The target is mitochondrial Cx9C motif-containing protein 4 from Torulaspora.

Target sequence: MSDPCKPEACAIQNCLISSDYKESKCQDLVDQLYRCCDKFYKEDGKENKSPCCPKPDLLALKMKQRGL

Starting antibody Fv, numbered sequentially along each chain: VH: EVKLVESEGGLVQPGSSMKFSCTASGFTISNYWMAWVRQVPGKGLEWVANINKDGSKKDYLDSLKSRFIISRDNAKNILYLQMSSLKSEDTATYYCARLSLKVGMDYWGQGTTLTVSS VL: DIVMTQSQKFMSTSVGDRVSVTCKASQNIYIMLAWYQQKPGQSPKALIYSASDRYSGVPDRFTGSGSGTDFTLTINNVQSEDLAYFCQQLYKSVQTFGGGTKLEIK

Folding the sequences together gives this model.
């Protein structure tokens, strides 16, 4: 289990595929990924890496933009 | 066996039109997105266009969308690329590809070469 | 459009080496990245999808990693016919390839 939040990233991919790239249908899943990544960084430290998460500075920016 | 075969290429003058076909065998194209990708010899891959399963969604490289039309005939299992107002920069090998949205372009044709030269 | 950048156009290497090919996306593409190999005179072949999953029949010397904007294809035990590698984003339906990385075998 070296890939925290991979299920959330896969869910976004599956949603985009099933909707023929209608991104508006997949936005709740993007929020779920960001929440997962935020929890990961808070518990394991911002110097840790997850392949499925934006880097901490980018994550913070994206969450702020979305009101999370 | 999955196979994609592009129609014969050629040498044309600038301003000409040309249409490539891609005949699929070993699978039914109506179950897949399809794509065209081109490559100038010695250079990288350039995505040209995608088309979804029933042809209701078509996407193009912005610089090509006024001159190129992707289409499909699912009954004949053939993908098409109509190219008009051809320019020297359109000289390339053109590949037909099956597009699985999760895995990308999992099967490619052998390519067909278009040369646009005066 | 999402720009895919492979900053290393050429990499010198030797048979048996371990090399890493990088690919950067201009925006978050999550895990929606594929890697392709192209040998001289051949069409591209799929190697990796969803950033890290090997395509059927691809040897385990090929490993994909990364997500978001930074992606790496690691090639262990480089072979004499390991020539060019391309990344592709699949996040948007308007798709883009990286410029490619060509291995120069010494």
């Amino acid at each position: 289990m070296s890939d925290p939040c991979k299920p959330e990233a896969c869910a976004i991919q599956n949603c985009l595929i099933s909707s023929d790239y209608k991104e508006s249908k997949c936005q709740d899943l993007v929020d779920q990924l960001y929440r997962c990544c935020d929890k990961f960084y808070k518990e394991d430290g911002k110097e840790n890496k997850s392949p499925c998460c934006p880097k901490p500075d980018l994550l913070a920016l994206k969450m702020k933009q979305r009101g999370l | 066996e999955v196979k994609l075969v592009e129609s014969e290429g050629g040498l044309v003058q600038p301003g000409s039109s040309m249409k490539f076909s891609c005949t699929a065998s070993g699978f039914t194209i109506s179950n897949y997105w399809m794509a065209w990708v081109r490559q100038v010899p010695g250079k990288g891959l350039e995505w040209v266009a995608n088309i979804n399963k029933d042809g209701s969604k078509k996407d193009y490289l912005d610089s090509l969308k006024s001159r190129f039309i992707i289409s499909r005939d699912n009954a004949k299992n053939i993908l098409y690329l109509q190219m008009s107002s051809l320019k020297s920069e359109d000289t390339a090998t053109y590949y037909c590809a099956r597009l699985s949205l999760k895995v990308g372009m999992d099967y490619w044709g052998q390519g067909t070469t278009l040369t646009v030269s005066s | 459009d999402i720009v895919m950048t492979q900053s290393q156009k050429f990499m010198s290497t030797s048979v048996g080496d371990r090399v890493s090919v990088t690919c950067k996306a201009s925006q978050n593409i999550y895990i929606m990245l594929a890697w392709y190999q192209q040998k001289p005179g051949q069409s591209p072949k799929a190697l990796i999808y969803s950033a890290s999953d090997r395509y059927s029949g691809v040897p385990d010397r090929f490993t994909g990693s990364g997500s978001g904007t930074d992606f790496t294809l690691t090639i262990n035990n480089v072979q004499s016919e390991d020539l060019a590698y391309f990344c592709q984003q699949l996040y948007k339906s308007v798709q883009t390839f990286g410029g490619g990385t060509k291995l120069e075998i010494k």

All structures and effects on binding here are a prediction model's presumably reasonable estimates, not measurements.

Candidate 1 makes the swaps light I31Y and Q95D. I31 rests against target A9 and C10, while Q95 grazes target Y21. How does it compare with the start?

Prediction: It is expected to be a weaker binder, so the start remains the running best. No reliable pose emerges, leaving no contacts to explain why.

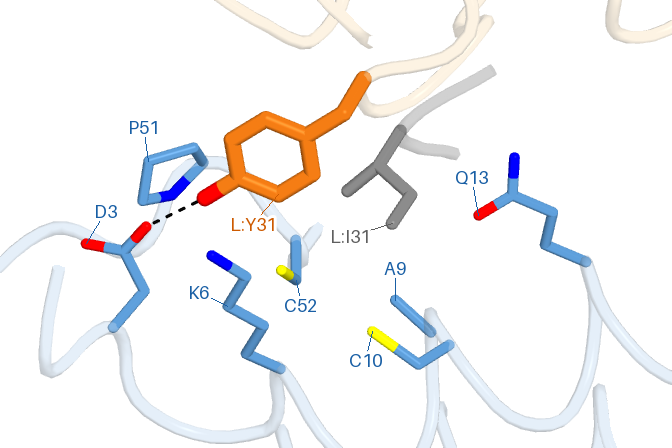
Light I31Y near target A9 and C10, with the old side chain gray, the new one orange and target residues blue. Throughout, dashed lines are the polar contacts of just the one model drawn; the description keeps to bonds found in a majority of the models.

Candidate 2 tries light A51Y, where alanine makes no consistent target contact. What does a tyrosine do here?

Prediction: The swap is expected to enhance affinity and joins the running best. Y51 hydrogen-bonds to target D3 and lies against target P51. Its longer reach probably outweighs the contacts lost between light S50 and target Q13, and between light S67 and target P51.

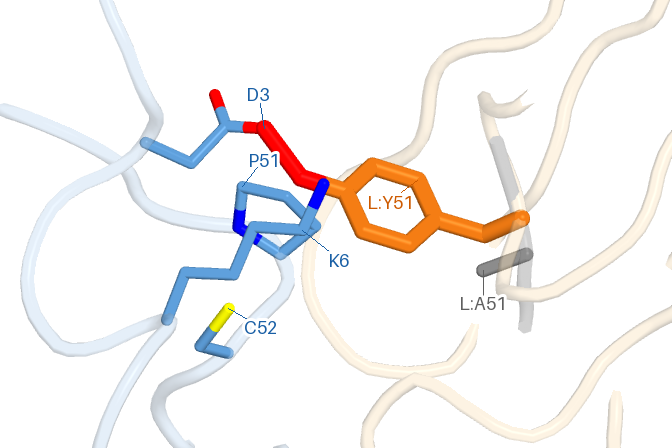
Light A51Y near target D3, K6 and P51.

Candidate 3 pairs light I31W with K92W. I31 touches target A9 and C10, and K92 forms a salt bridge with target E23. How do two tryptophans fare?

Prediction: They are predicted to destabilize the complex greatly and are dropped. The binder cannot be placed reliably, so crowding at light 31 and loss of the charge pair are only possible explanations.

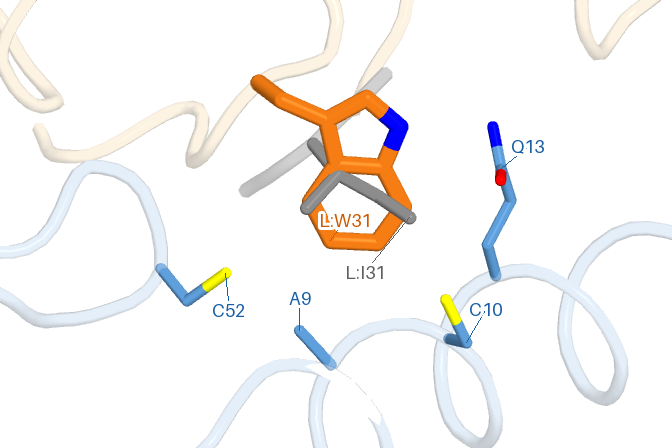
Light I31W near target A9, C10 and Q13.

Candidate 4 combines light M32H and Y51W. M32 nestles against target I12, Q13 and L16, while Y51 meets target D3 and P51. What follows?

Prediction: It comes out far behind the running best in the prediction. Without a trustworthy pose, contacts cannot show which swap is responsible.

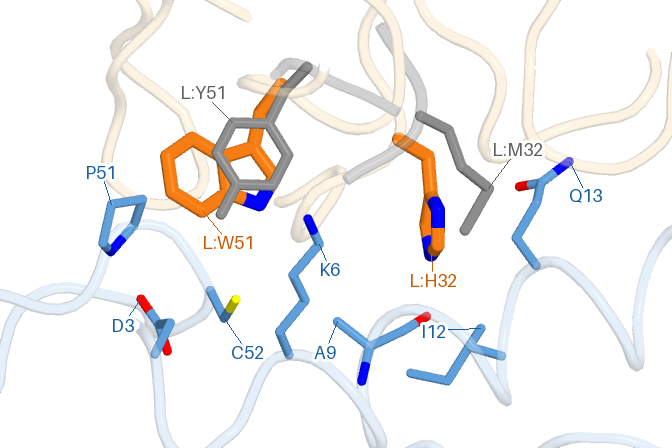
Light M32H and Y51W near target D3, I12, Q13 and P51.

Candidate 5 introduces light N28F and Q95H. N28 only brushes target P54, as Q95 does target Y21. What happens with rings at both positions?

Prediction: This is expected to be a stronger binder and becomes the running best. F28 covers target C52, C53 and P54, and H95 hydrogen-bonds to target Y21. Light I31 also reaches target C52, and light S67 target K49. Burial of the loop, the hydrogen bond or both could explain the gain.

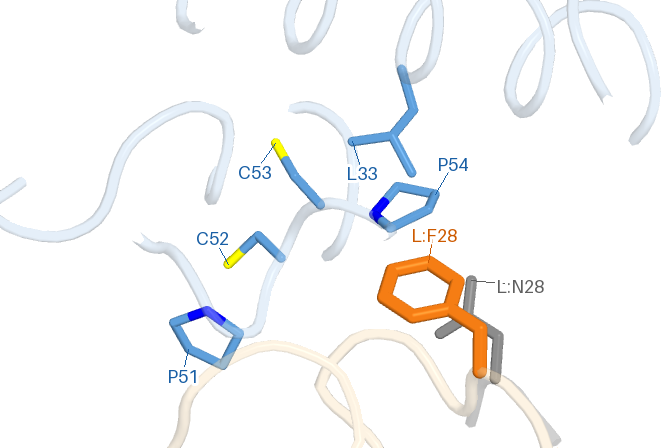
Light N28F near target C52, C53 and P54.

Candidate 6 carries light F28Y and S93G. F28 lies along target C52 to P54, and S93 touches target Y21. Which way does the prediction move?

Prediction: The pair is expected to reduce affinity sharply and is discarded. Y28 keeps those contacts and adds hydrogen bonds to the target backbone at C52 and C53. However, G93 loses hold of target Y21, and light H95 loses its hydrogen bond there. Glycine may loosen the binder's loop, or burying the new hydroxyl may be costly.

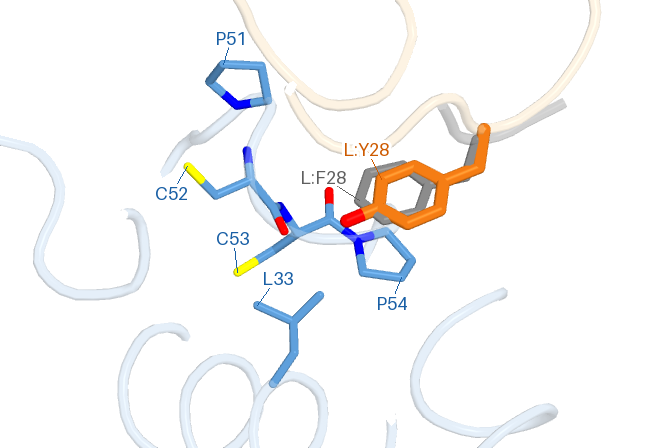
Light F28Y near target C52, C53 and P54.

Candidate 7 makes light M32H alone, replacing the methionine against target I12, Q13 and L16. What is its effect?

Prediction: A much weaker binder is expected, so methionine stays. H32 retains Q13 but loses I12 and L16. A rigid, polar ring probably fits this hydrophobic helix surface less well than a flexible, nonpolar chain.

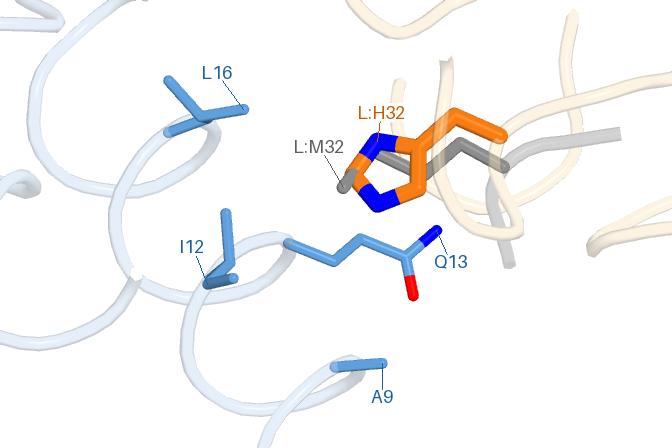
Light M32H near target I12, Q13 and L16.

Candidate 8 joins light M32H to heavy K57H. M32 contacts target I12, Q13 and L16, while K57 skims target D20 and Y21. How does the combination do?

Prediction: It falls far behind the running best in the prediction. Heavy H57 settles against target D20 and light H32 hydrogen-bonds to target Q13, but these apparently cannot replace methionine's hydrophobic contacts.

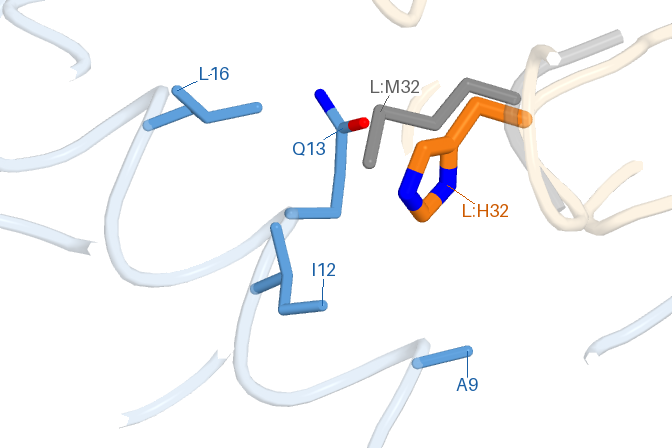
Light M32H beside target A9, I12, Q13 and L16.

Candidate 9 applies light F28M and Y51N. F28 covers target C52 to P54, and Y51 engages target D3 and P51. What comes of exchanging both rings?

Prediction: The swaps are expected to reduce affinity and are not kept. M28 holds only target P54, and N51 loses target D3 while scarcely reaching P51. Thinner coverage of the loop is a likely cause, though neither swap is isolated.

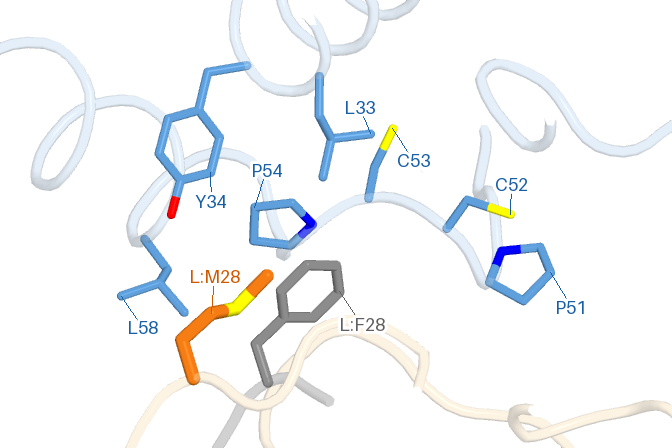
Light F28M near target C52, C53 and P54.

Candidate 10 tests light Y91L and H95Y. Y91 leans on target L16, and H95 hydrogen-bonds to target Y21. What is the net result?

Prediction: It comes out behind in the prediction, and the running best stands. Y95 keeps the hydrogen bond and presses against target Y21, but L91 only grazes target L16 and Y21. Looser packing at light 91 may be the cost.

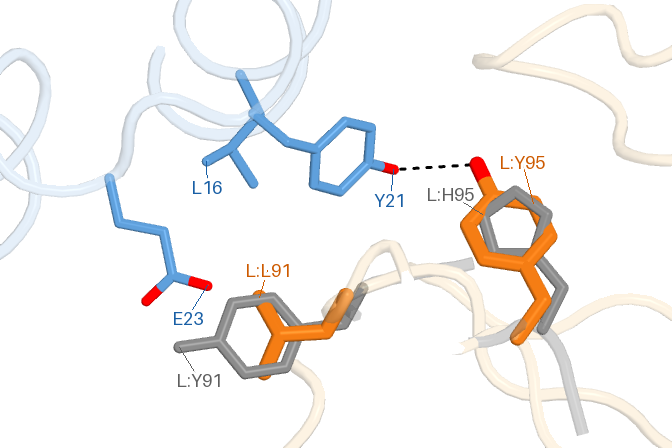
Light Y91L and H95Y near target L16, Y21 and E23.

Candidate 11 makes light Y30F, where tyrosine sits against target I12 and L33. Does the hydroxyl matter?

Prediction: Affinity is expected to be about unchanged, and Y30 stays. F30 keeps both contacts and also touches target V30, suggesting that the ring does the work.

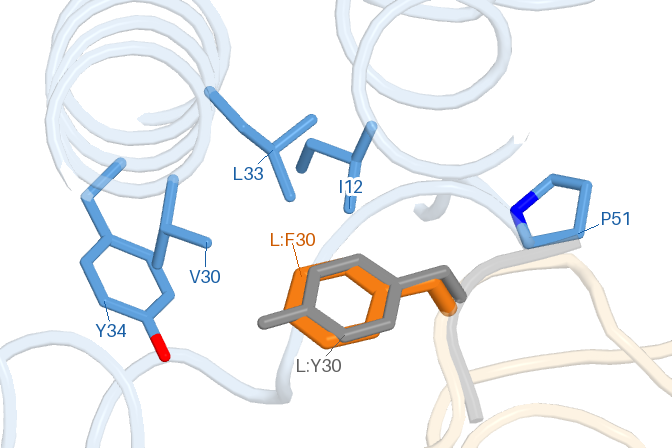
Light Y30F near target I12, V30 and L33.

Candidate 12 brings light I31M and S93R. I31 now touches target A9, C10, Q13 and C52, and S93 touches target Y21. What do longer side chains do?

Prediction: They are predicted to stabilize the complex, and both enter the running best. M31 trades target Q13 for P51, with which it also forms a backbone-to-backbone hydrogen bond. R93 keeps target Y21 and forms a salt bridge with D20. Heavy K57 also pairs with D20, while heavy W33 loses both target residues. Methionine's flexibility and the added charge pairing may each contribute.

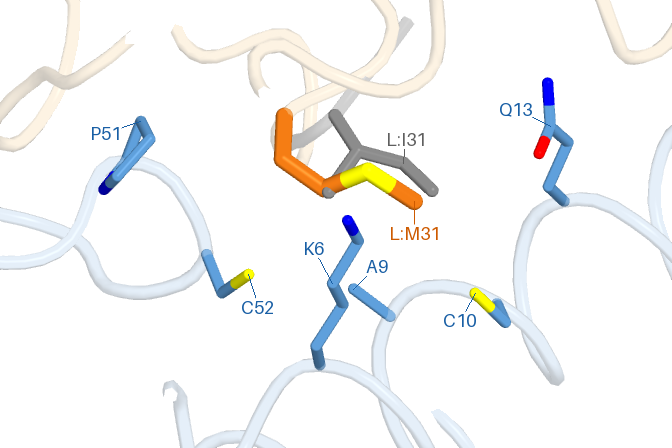
Light I31M near target A9, C10, P51 and C52.

Candidate 13 has light Y51F and L90V. Y51 hydrogen-bonds to target D3 and touches K6 and P51, while L90 brushes target Y21. How does it compare?

Prediction: It comes out about level in the prediction, and neither swap is kept. F51 lacks the hydrogen bond but lies against target D3, K6, P51 and C52, and V90 just skims target Q13. Ring packing probably matters more than the hydroxyl at light 51.

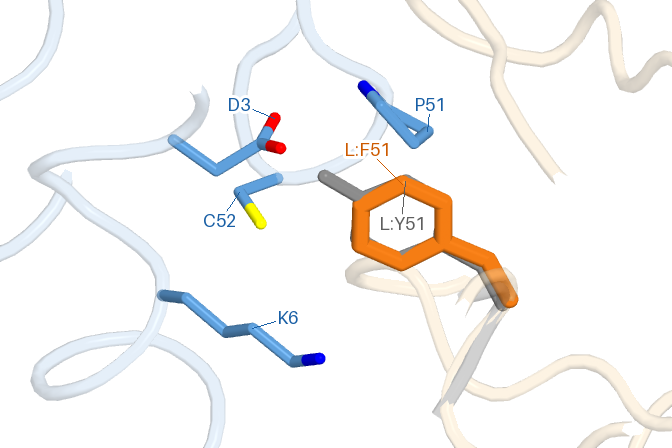
Light Y51F near target D3, K6, P51 and C52.

Candidate 14 couples heavy L101I with light Y91I. L101 rests on target I17, while Y91 touches target L16 and hydrogen-bonds to E23. How do the isoleucines fare?

Prediction: A much weaker binder is expected, leaving the running best unchanged. Heavy I101 loses target I17, and light I91 keeps only target L16. The salt bridge from heavy K57 to target D20 also disappears. Branching close to the backbone may fit poorly at either position.

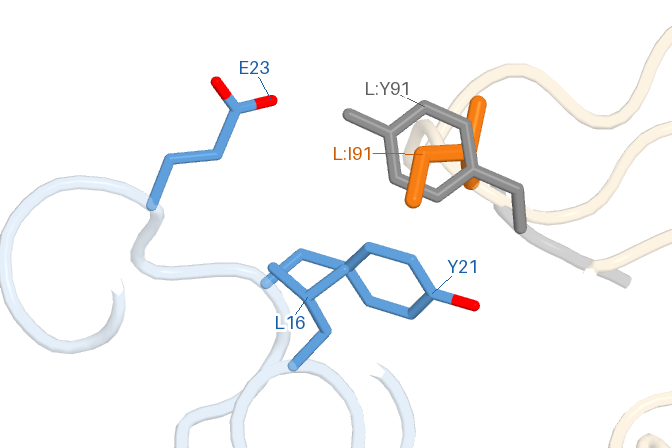
Light Y91I near target L16, Y21 and E23.

Candidate 15 makes light D53S, where aspartate forms a salt bridge with target K6. What does serine change?

Prediction: The swap is predicted to destabilize the complex greatly, so D53 stays. S53 makes no lasting target contact, and heavy K57 loses target D20. New hydrogen bonds from light L90 to target Y21 and light R93 to target D20 apparently cannot offset the missing charge pairs.

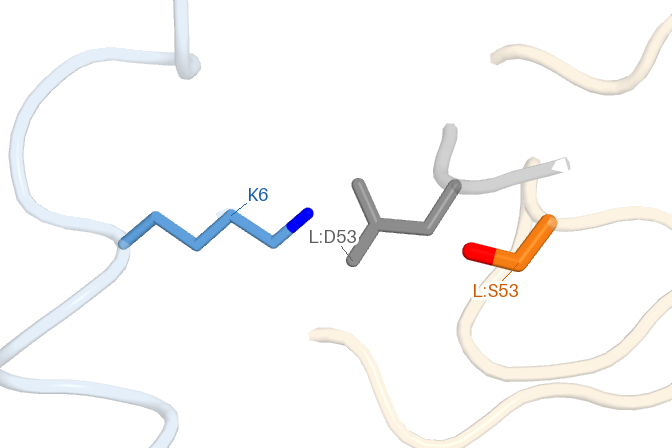
Light D53S near target K6.

The overall best is candidate 12, carrying light N28F, I31M, A51Y, S93R and Q95H. It comes out far ahead of the start in the prediction, with a confidently modelled interface.

Final design: VH: EVKLVESEGGLVQPGSSMKFSCTASGFTISNYWMAWVRQVPGKGLEWVANINKDGSKKDYLDSLKSRFIISRDNAKNILYLQMSSLKSEDTATYYCARLSLKVGMDYWGQGTTLTVSS VL: DIVMTQSQKFMSTSVGDRVSVTCKASQFIYMMLAWYQQKPGQSPKALIYSYSDRYSGVPDRFTGSGSGTDFTLTINNVQSEDLAYFCQQLYKRVHTFGGGTKLEIK

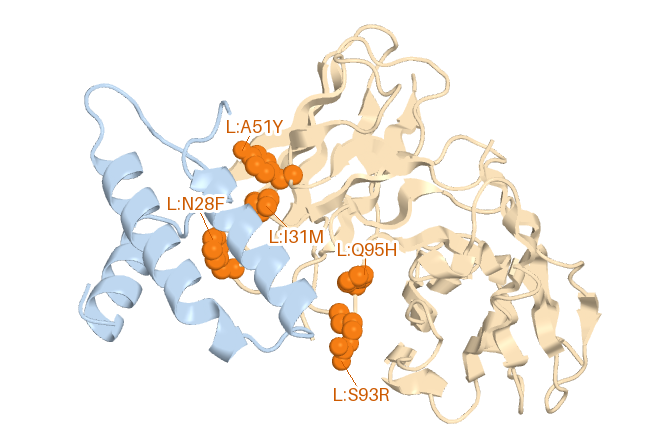
The final complex, with the target pale blue, the binder pale orange and side chains that differ from the start as orange spheres.

Against this target, the predictions favor hydrophobic packing flanked by charge pairs, mostly from the light chain. The target loop from P51 to P54 suits phenylalanine at light 28 and tyrosine, or probably phenylalanine, at light 51. The target helices suit an aromatic ring at light 30, methionines at light 31 and 32, tyrosine at light 91 and leucine at heavy 101. Around these, light D53 and D70 pair with target K6 and K55, light K92 with target E23, and light R93 and heavy K57 with target D20.

The clearest things to avoid are histidine at light 32 and removing the charge at light 53, each predicted to be very costly alone. Large rings at light 31, glycine at light 93 and aliphatic replacements at light 91 also look unfavorable, though that evidence comes only from paired swaps.